Substitutions in a nanobody against a DUF2397 family protein

The target was a DUF2397 family protein from Halobacillus yeomjeoni, possibly just one domain of it. The site was a mostly helical surface mixing charged and aromatic side chains.

Target sequence: MNGIRKPLLQETLYLCTDQWVYRVIIHYCYKRYKGSDGYVSPEELLEYLQGTEEFENYSLEEVEHDLKALELLGNLVSTNEQHETQESGSKSEVRYKVSEVTVGFQKVIERLESTKLEKHAI

Starting nanobody: QVQLQESGGGLVQAGGSLRLSCAKSGRYSIHLDMGWFRQAPGKEREFVAAIFWIGGDTNYADSVKGRFTILRDKGMNTAYLQMNSLEPEDTAVYYCAAADALEFREEDVDFWGQGTQVTVSS

Modelled complex:
């Protein structure tokens, strides 16, 4: 009963927003989660995005803004871990992982993608 | 257009080693994960190994764990499959594959190499 009463409005926005880069970012973070259950740095994500034509010119600042936005929406959790080498004020220390609810959404999407032939036919 | 250039197959005695290589070409290829499948005569094509291109995580079929190692050279945009302790049951055509998908499954492969014969004699 408790879970049914709680809306997931913010956490679902990445699925329906025109900001489709959010879906790309979540796809990559989920893939990393499935592989090594690891966190993703902004630099690692930038390397992935810049490998595609659509995001060839993406900047680290844009990645950092998008990751923070997805954290605020509840799709990502960050390491606020004090690996405590913040003497310089660099932001390279923060890393992100898909949230529990977002893992749930991505499992459904993963199932849908396993039927690629049907999606293409329509 | 991404293309895969394979090399390195051949005939080897049981207990021996071979290294396969597969180079990706195309500007928007650098984010693609890489791996190998193999097909023995009269059998279905099966997964061998994959490497998550940017993160570096690897995955292996149980039958090759501890004997095969997949490696990447990002600068050359090339993957290598080091195959040690080869046995006659490793005899197959080995297909390089590239994909941008959550898992490295046959139906999710975007690009295939032409295949490289590996023959292990007893």
């Amino acid at each position: 009963m408790n879970g049914i009463r709680k809306p997931l409005l913010q956490e679902t926005l990445y699925l329906c927003t025109d900001q489709w880069v959010y879906r790309v970012i979540i796809h990559y973070c989920y893939k990393r989660y499935k592989g090594s259950d690891g966190y993703v740095s902004p630099e690692e994500l930038l390397e992935y995005l810049q490998g595609t034509e659509e995001f060839e010119n993406y900047s680290l600042e844009e990645v950092e803004h998008d990751l923070k936005a997805l954290e605020l929406l509840g799709n990502l959790v960050s390491t606020n871990e004090q690996h405590e080498t913040q003497e310089s004020g660099s932001k390279s220390e923060v890393r992100y992982k898909v949230s529990e609810v977002t893992v749930g959404f991505q499992k459904v999407i993963e199932r849908l993608e396993s039927t690629k032939l049907e999606k293409h036919a329509i | 257009q991404v293309q895969l250039q394979e090399s390195g197959g051949g005939l080897v005695q049981a207990g021996g080693s071979l290294r396969l290589s597969c180079a990706k070409s195309g500007r928007y290829s650098i984010h693609l994960d890489m791996g190998w499948f193999r097909q023995a005569p009269g059998k279905e094509r099966e997964f061998v190994a994959a490497i998550f291109w940017i993160g570096g995580d690897t995955n292996y079929a149980d039958s090759v764990k501890g004997r095969f190692t997949i490696l990447r050279d990002k600068g050359m945009n090339t993957a290598y499959l080091q195959m040690n302790s080869l046995e006659p049951e490793d005899t197959a055509v080995y297909y390089c594959a590239a994909a941008d998908a959550l898992e490295f499954r046959e139906e999710d492969v975007d690009f295939w190499g032409q295949g490289t014969q590996v023959t292990v004699s007893s």

All structures and binding effects here were computed estimates, not measurements. Each trial altered the template, meaning the best design so far. Numbering runs sequentially along each chain, and residues are the nanobody's unless marked as the target's.

Trial 1 changed R to S at position 27 (CDR1) and R to P at position 105 (CDR3), making the predicted interaction weaker than the template's. R27 had formed a salt bridge with target E56, which the short, neutral serine lost. Position 105 made no stable contact either way, but proline may have reshaped CDR3, where A101 and L102 lost contacts.

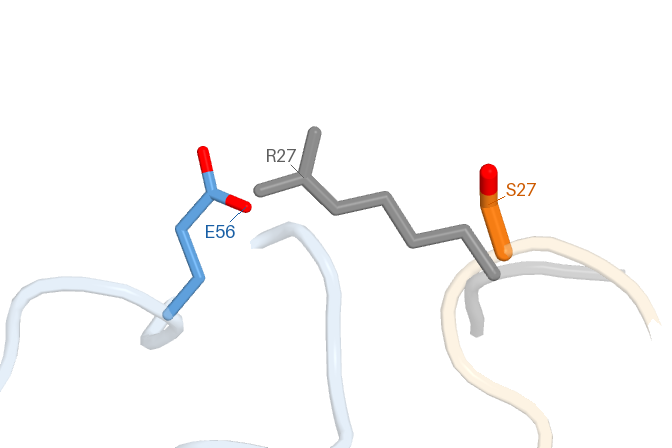
R to S at position 27 near target E56, with the old side chain gray, the new one orange and target residues blue. The close-ups each come from a single predicted structure, whose polar contacts are dashed; the description keeps to bonds found in a majority of the models.

In trial 2, I to A at position 54 (CDR2) likely diminished binding, according to the model. Isoleucine had rested against target E44, E47 and Y48, whereas alanine met target Y28 and E44. A methyl group was probably too small to cover the same surface.

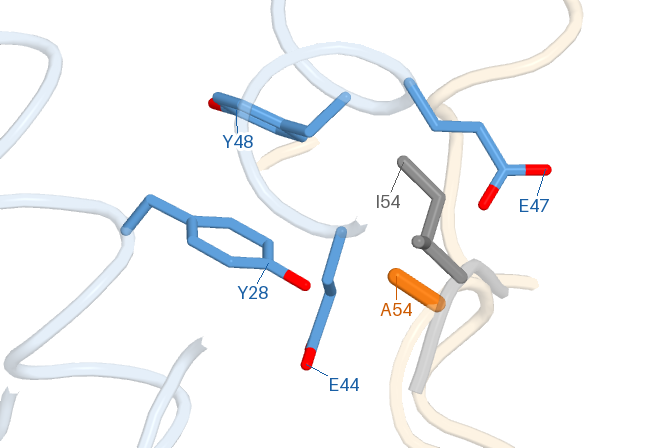
I to A at position 54, with target Y28, E44, E47 and Y48.

Trial 3, D to L at position 33 (CDR1), was predicted to reduce affinity greatly. D33 had formed a salt bridge with target K31, and the variant could not be placed reliably. Leucine presumably left that lysine's charge poorly compensated.

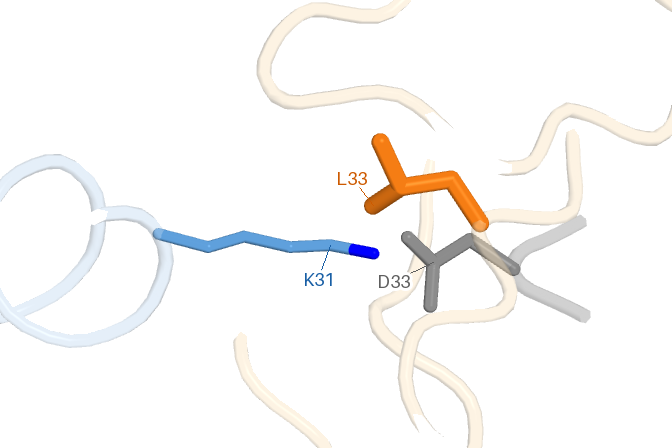
D to L at position 33 beside target K31, with the variant laid onto the template's pose.

Trial 4 combined H to S at position 31 (CDR1) with R to D at position 105, and predicted binding favored the template. Histidine had lain against target Y48, G51 and T52, hydrogen bonding to the G51 backbone. Serine kept only the contact with target Y48. Position 105 stayed unengaged, though its charge reversal could also have mattered.

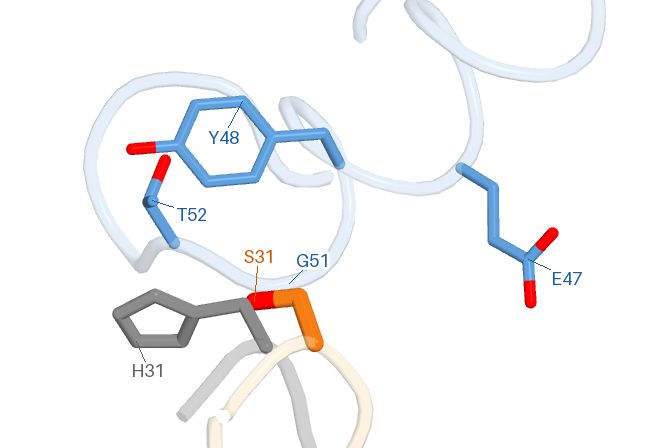
H to S at position 31, with target E47, Y48, G51 and T52.

Trial 5 changed Y to P at position 28 (CDR1) and D to N at position 33, making the predicted interaction far weaker. Y28 had contacted target G51, T52, E53 and E56, but the variant had no dependable pose. Losing the charge opposite target K31 again was a plausible cause, although proline might also have distorted the loop.

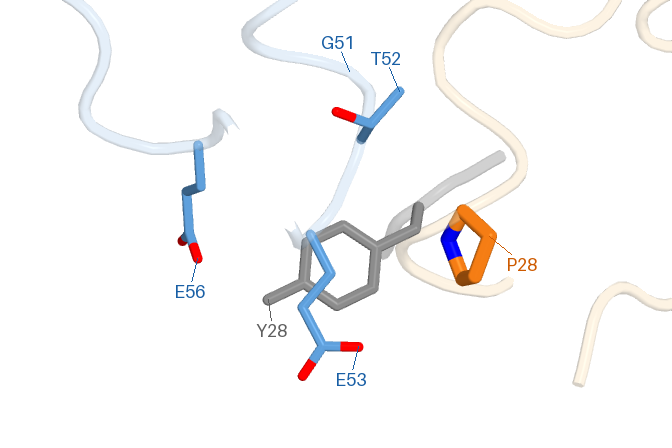
Y to P at position 28 near target G51, T52, E53 and E56, with the variant laid onto the template's pose.

In trial 6, A to G at position 101 and D to G at position 108, both in CDR3, likely diminished binding. The backbone hydrogen bond from position 101 to target K31 disappeared, as did a faint contact between position 108 and target K116. L102 also lost packing, suggesting that the glycines loosened the loop.

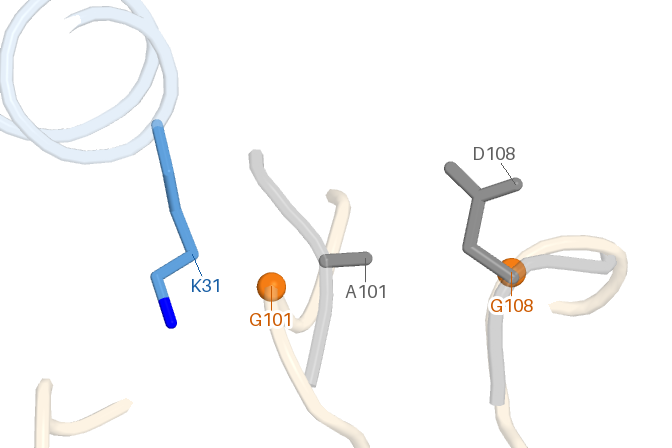
A to G at position 101 and D to G at position 108, with target K31 and the template laid onto the new pose.

Trial 7, I to L at position 30 (CDR1) with L to V at position 102 (CDR3), was predicted to enhance affinity and became the template. Position 30 still only grazed target G51. L102 had contacted target H27, Y30, K31 and E110, while the smaller valine sat against target Y30 and K34. A101 lost its backbone hydrogen bond, but D100 gained a hydrogen bond to target H27. CDR3 may have seated better, though neither substitution was tested alone.

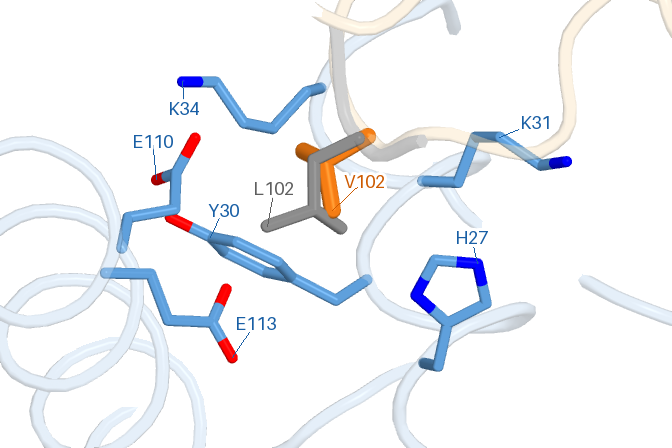
L to V at position 102, with target H27, Y30, K31, K34, E110 and E113.

Trial 8 changed Y to G at position 28, and predicted binding favored the variant, which was carried forward. Glycine gave up the tyrosine's packing and its hydrogen bond to target E56. However, R27 gained a salt bridge with target E53, and the L30 backbone hydrogen bonded to that of target G51. Removing the ring apparently let its neighbors settle closer.

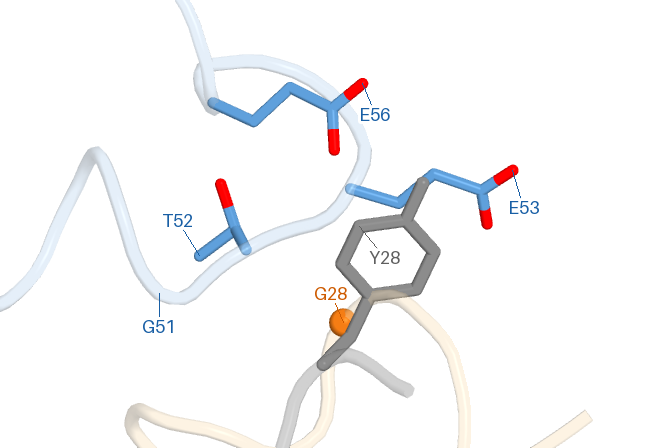
Y to G at position 28, with target G51, T52, E53 and E56.

In trial 9, E to T at position 103 (CDR3) made the predicted interaction neither stronger nor weaker, so the template stayed. Glutamate had formed a salt bridge with target K34 but sat near the like-charged target E110. Threonine only brushed both, perhaps shedding attraction and repulsion in equal measure.

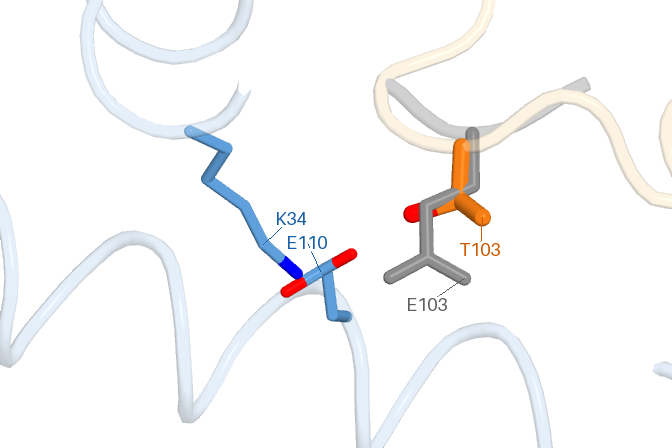
E to T at position 103, with target K34 and E110.

In trial 10, L to G at position 30 and D to Y at position 100 (CDR3) likely diminished binding greatly. L30 had held target G51, while D100 had formed a salt bridge with target K31 and hydrogen bonds with target H27 and Y48. The variant's placement was uncertain. A bulky, neutral tyrosine probably suited that polar cluster poorly, though glycine may have contributed.

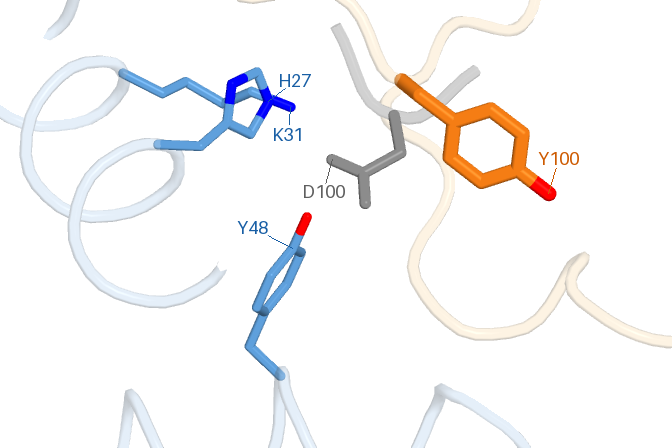
D to Y at position 100, with target H27, K31 and Y48.

Trial 11, S to R at position 29 (CDR1) with A to D at position 101, was predicted to reduce affinity sharply. Arginine, like serine, merely skimmed target G51. D101 gained a salt bridge with target K34, but CDR1 lost R27's salt bridge with target E56 and L30's backbone bond to target G51. The new charge pair apparently could not offset those losses.

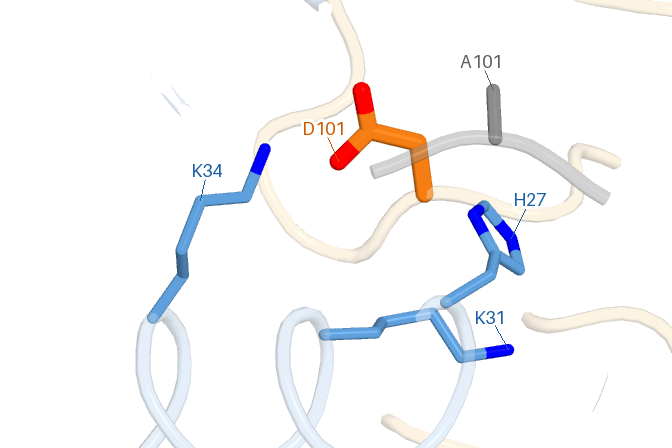
A to D at position 101, with target H27, K31 and K34.

Trial 12 paired H to Y at position 31 with F to M at position 52 (CDR2), and the predicted advantage went to the template. Tyrosine kept histidine's packing but not its hydrogen bond to target G51, and L30's backbone bond there vanished too. Methionine retained phenylalanine's contacts with target K31 and R32 but lost target Y28. The missing hydrogen bonds offered a possible explanation.

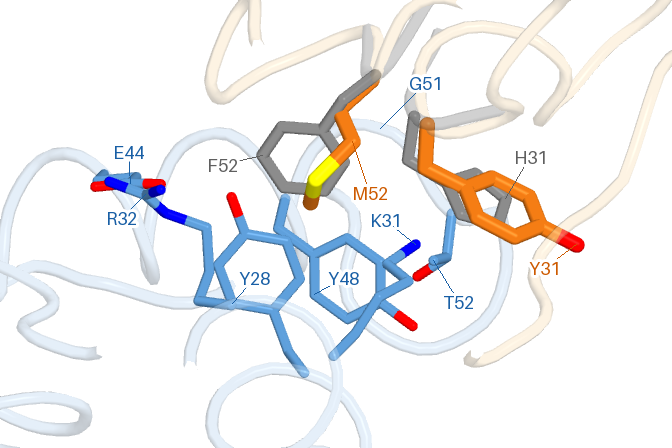
H to Y at position 31 and F to M at position 52, with target Y28, K31, R32, E44, Y48, G51 and T52.

Trial 13 changed F to M at position 52 and G to I at position 55 (CDR2), strengthening the predicted interaction and giving a new template. Methionine contacted only target K31, and D57 lost its salt bridge with target R32. Where glycine had made no stable contact, isoleucine lay against target R32 and E44, probably covering their nonpolar stems. Its contribution could not be separated from methionine's.

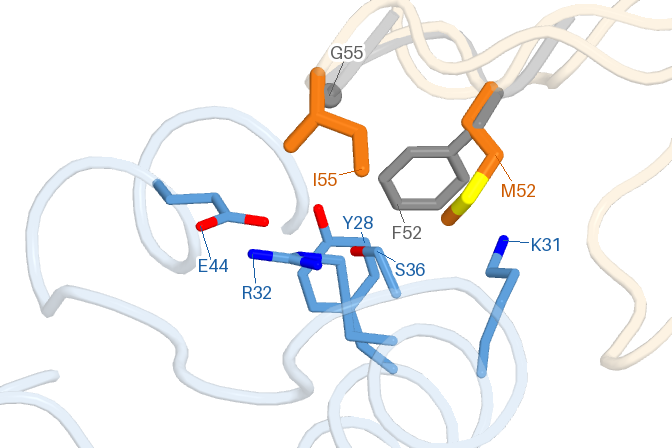
F to M at position 52 and G to I at position 55, with target Y28, K31, R32, S36 and E44.

In trial 14, M back to F at position 52 and D to N at position 100 likely diminished binding greatly. Phenylalanine found no lasting contact. Asparagine hydrogen bonded to target K31 and Y48, but lost the salt bridge and the bonds to target H27, and CDR1 also lost contacts. As in trial 10, the missing negative charge was a plausible cause.

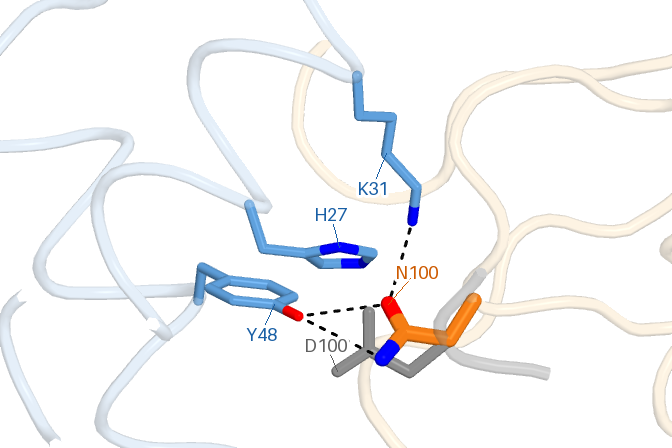
D to N at position 100, with target H27, K31 and Y48.

Trial 15, S to L at position 29, was predicted to reduce affinity. Serine had scarcely reached target G51, whereas L29 formed a backbone hydrogen bond with it. The contacts did not explain this result.

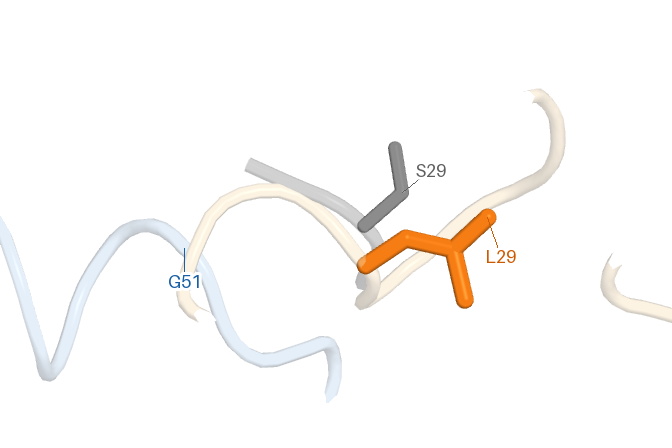
S to L at position 29, with target G51.

The best design came from trial 13. It carried G28, L30, M52, I55 and V102, had a confidently modelled interface, and was predicted to bind far better than the starting nanobody.

Final nanobody: QVQLQESGGGLVQAGGSLRLSCAKSGRGSLHLDMGWFRQAPGKEREFVAAIMWIIGDTNYADSVKGRFTILRDKGMNTAYLQMNSLEPEDTAVYYCAAADAVEFREEDVDFWGQGTQVTVSS

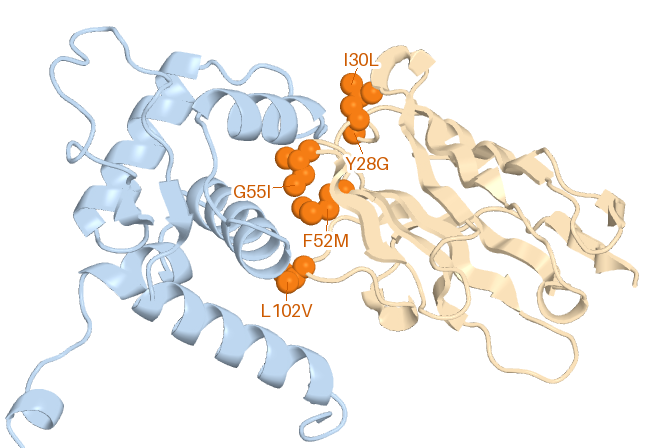
The final complex, with the target pale blue, the nanobody pale orange and side chains that differ from the start as orange spheres.

For this target, the predictions favored aspartates at positions 33 and 100 around target K31, with D100 also hydrogen bonding to target H27 and Y48. Every variant that removed either charge fared far worse. In CDR1, they favored R27 opposite target E53 and E56, glycine rather than tyrosine at position 28, and hydrogen bonds from H31 and the L30 backbone to target G51. Aliphatic I54 and I55 covered target R32, E44, E47 and Y48, with M52 against target K31 and V102 against target Y30 and K34. Framework K74 paired with target E47 but went untested, while the charge at position 103 appeared dispensable. The predictions argued against shrinking I54, enlarging S29, replacing H31 or loosening CDR3 with glycines.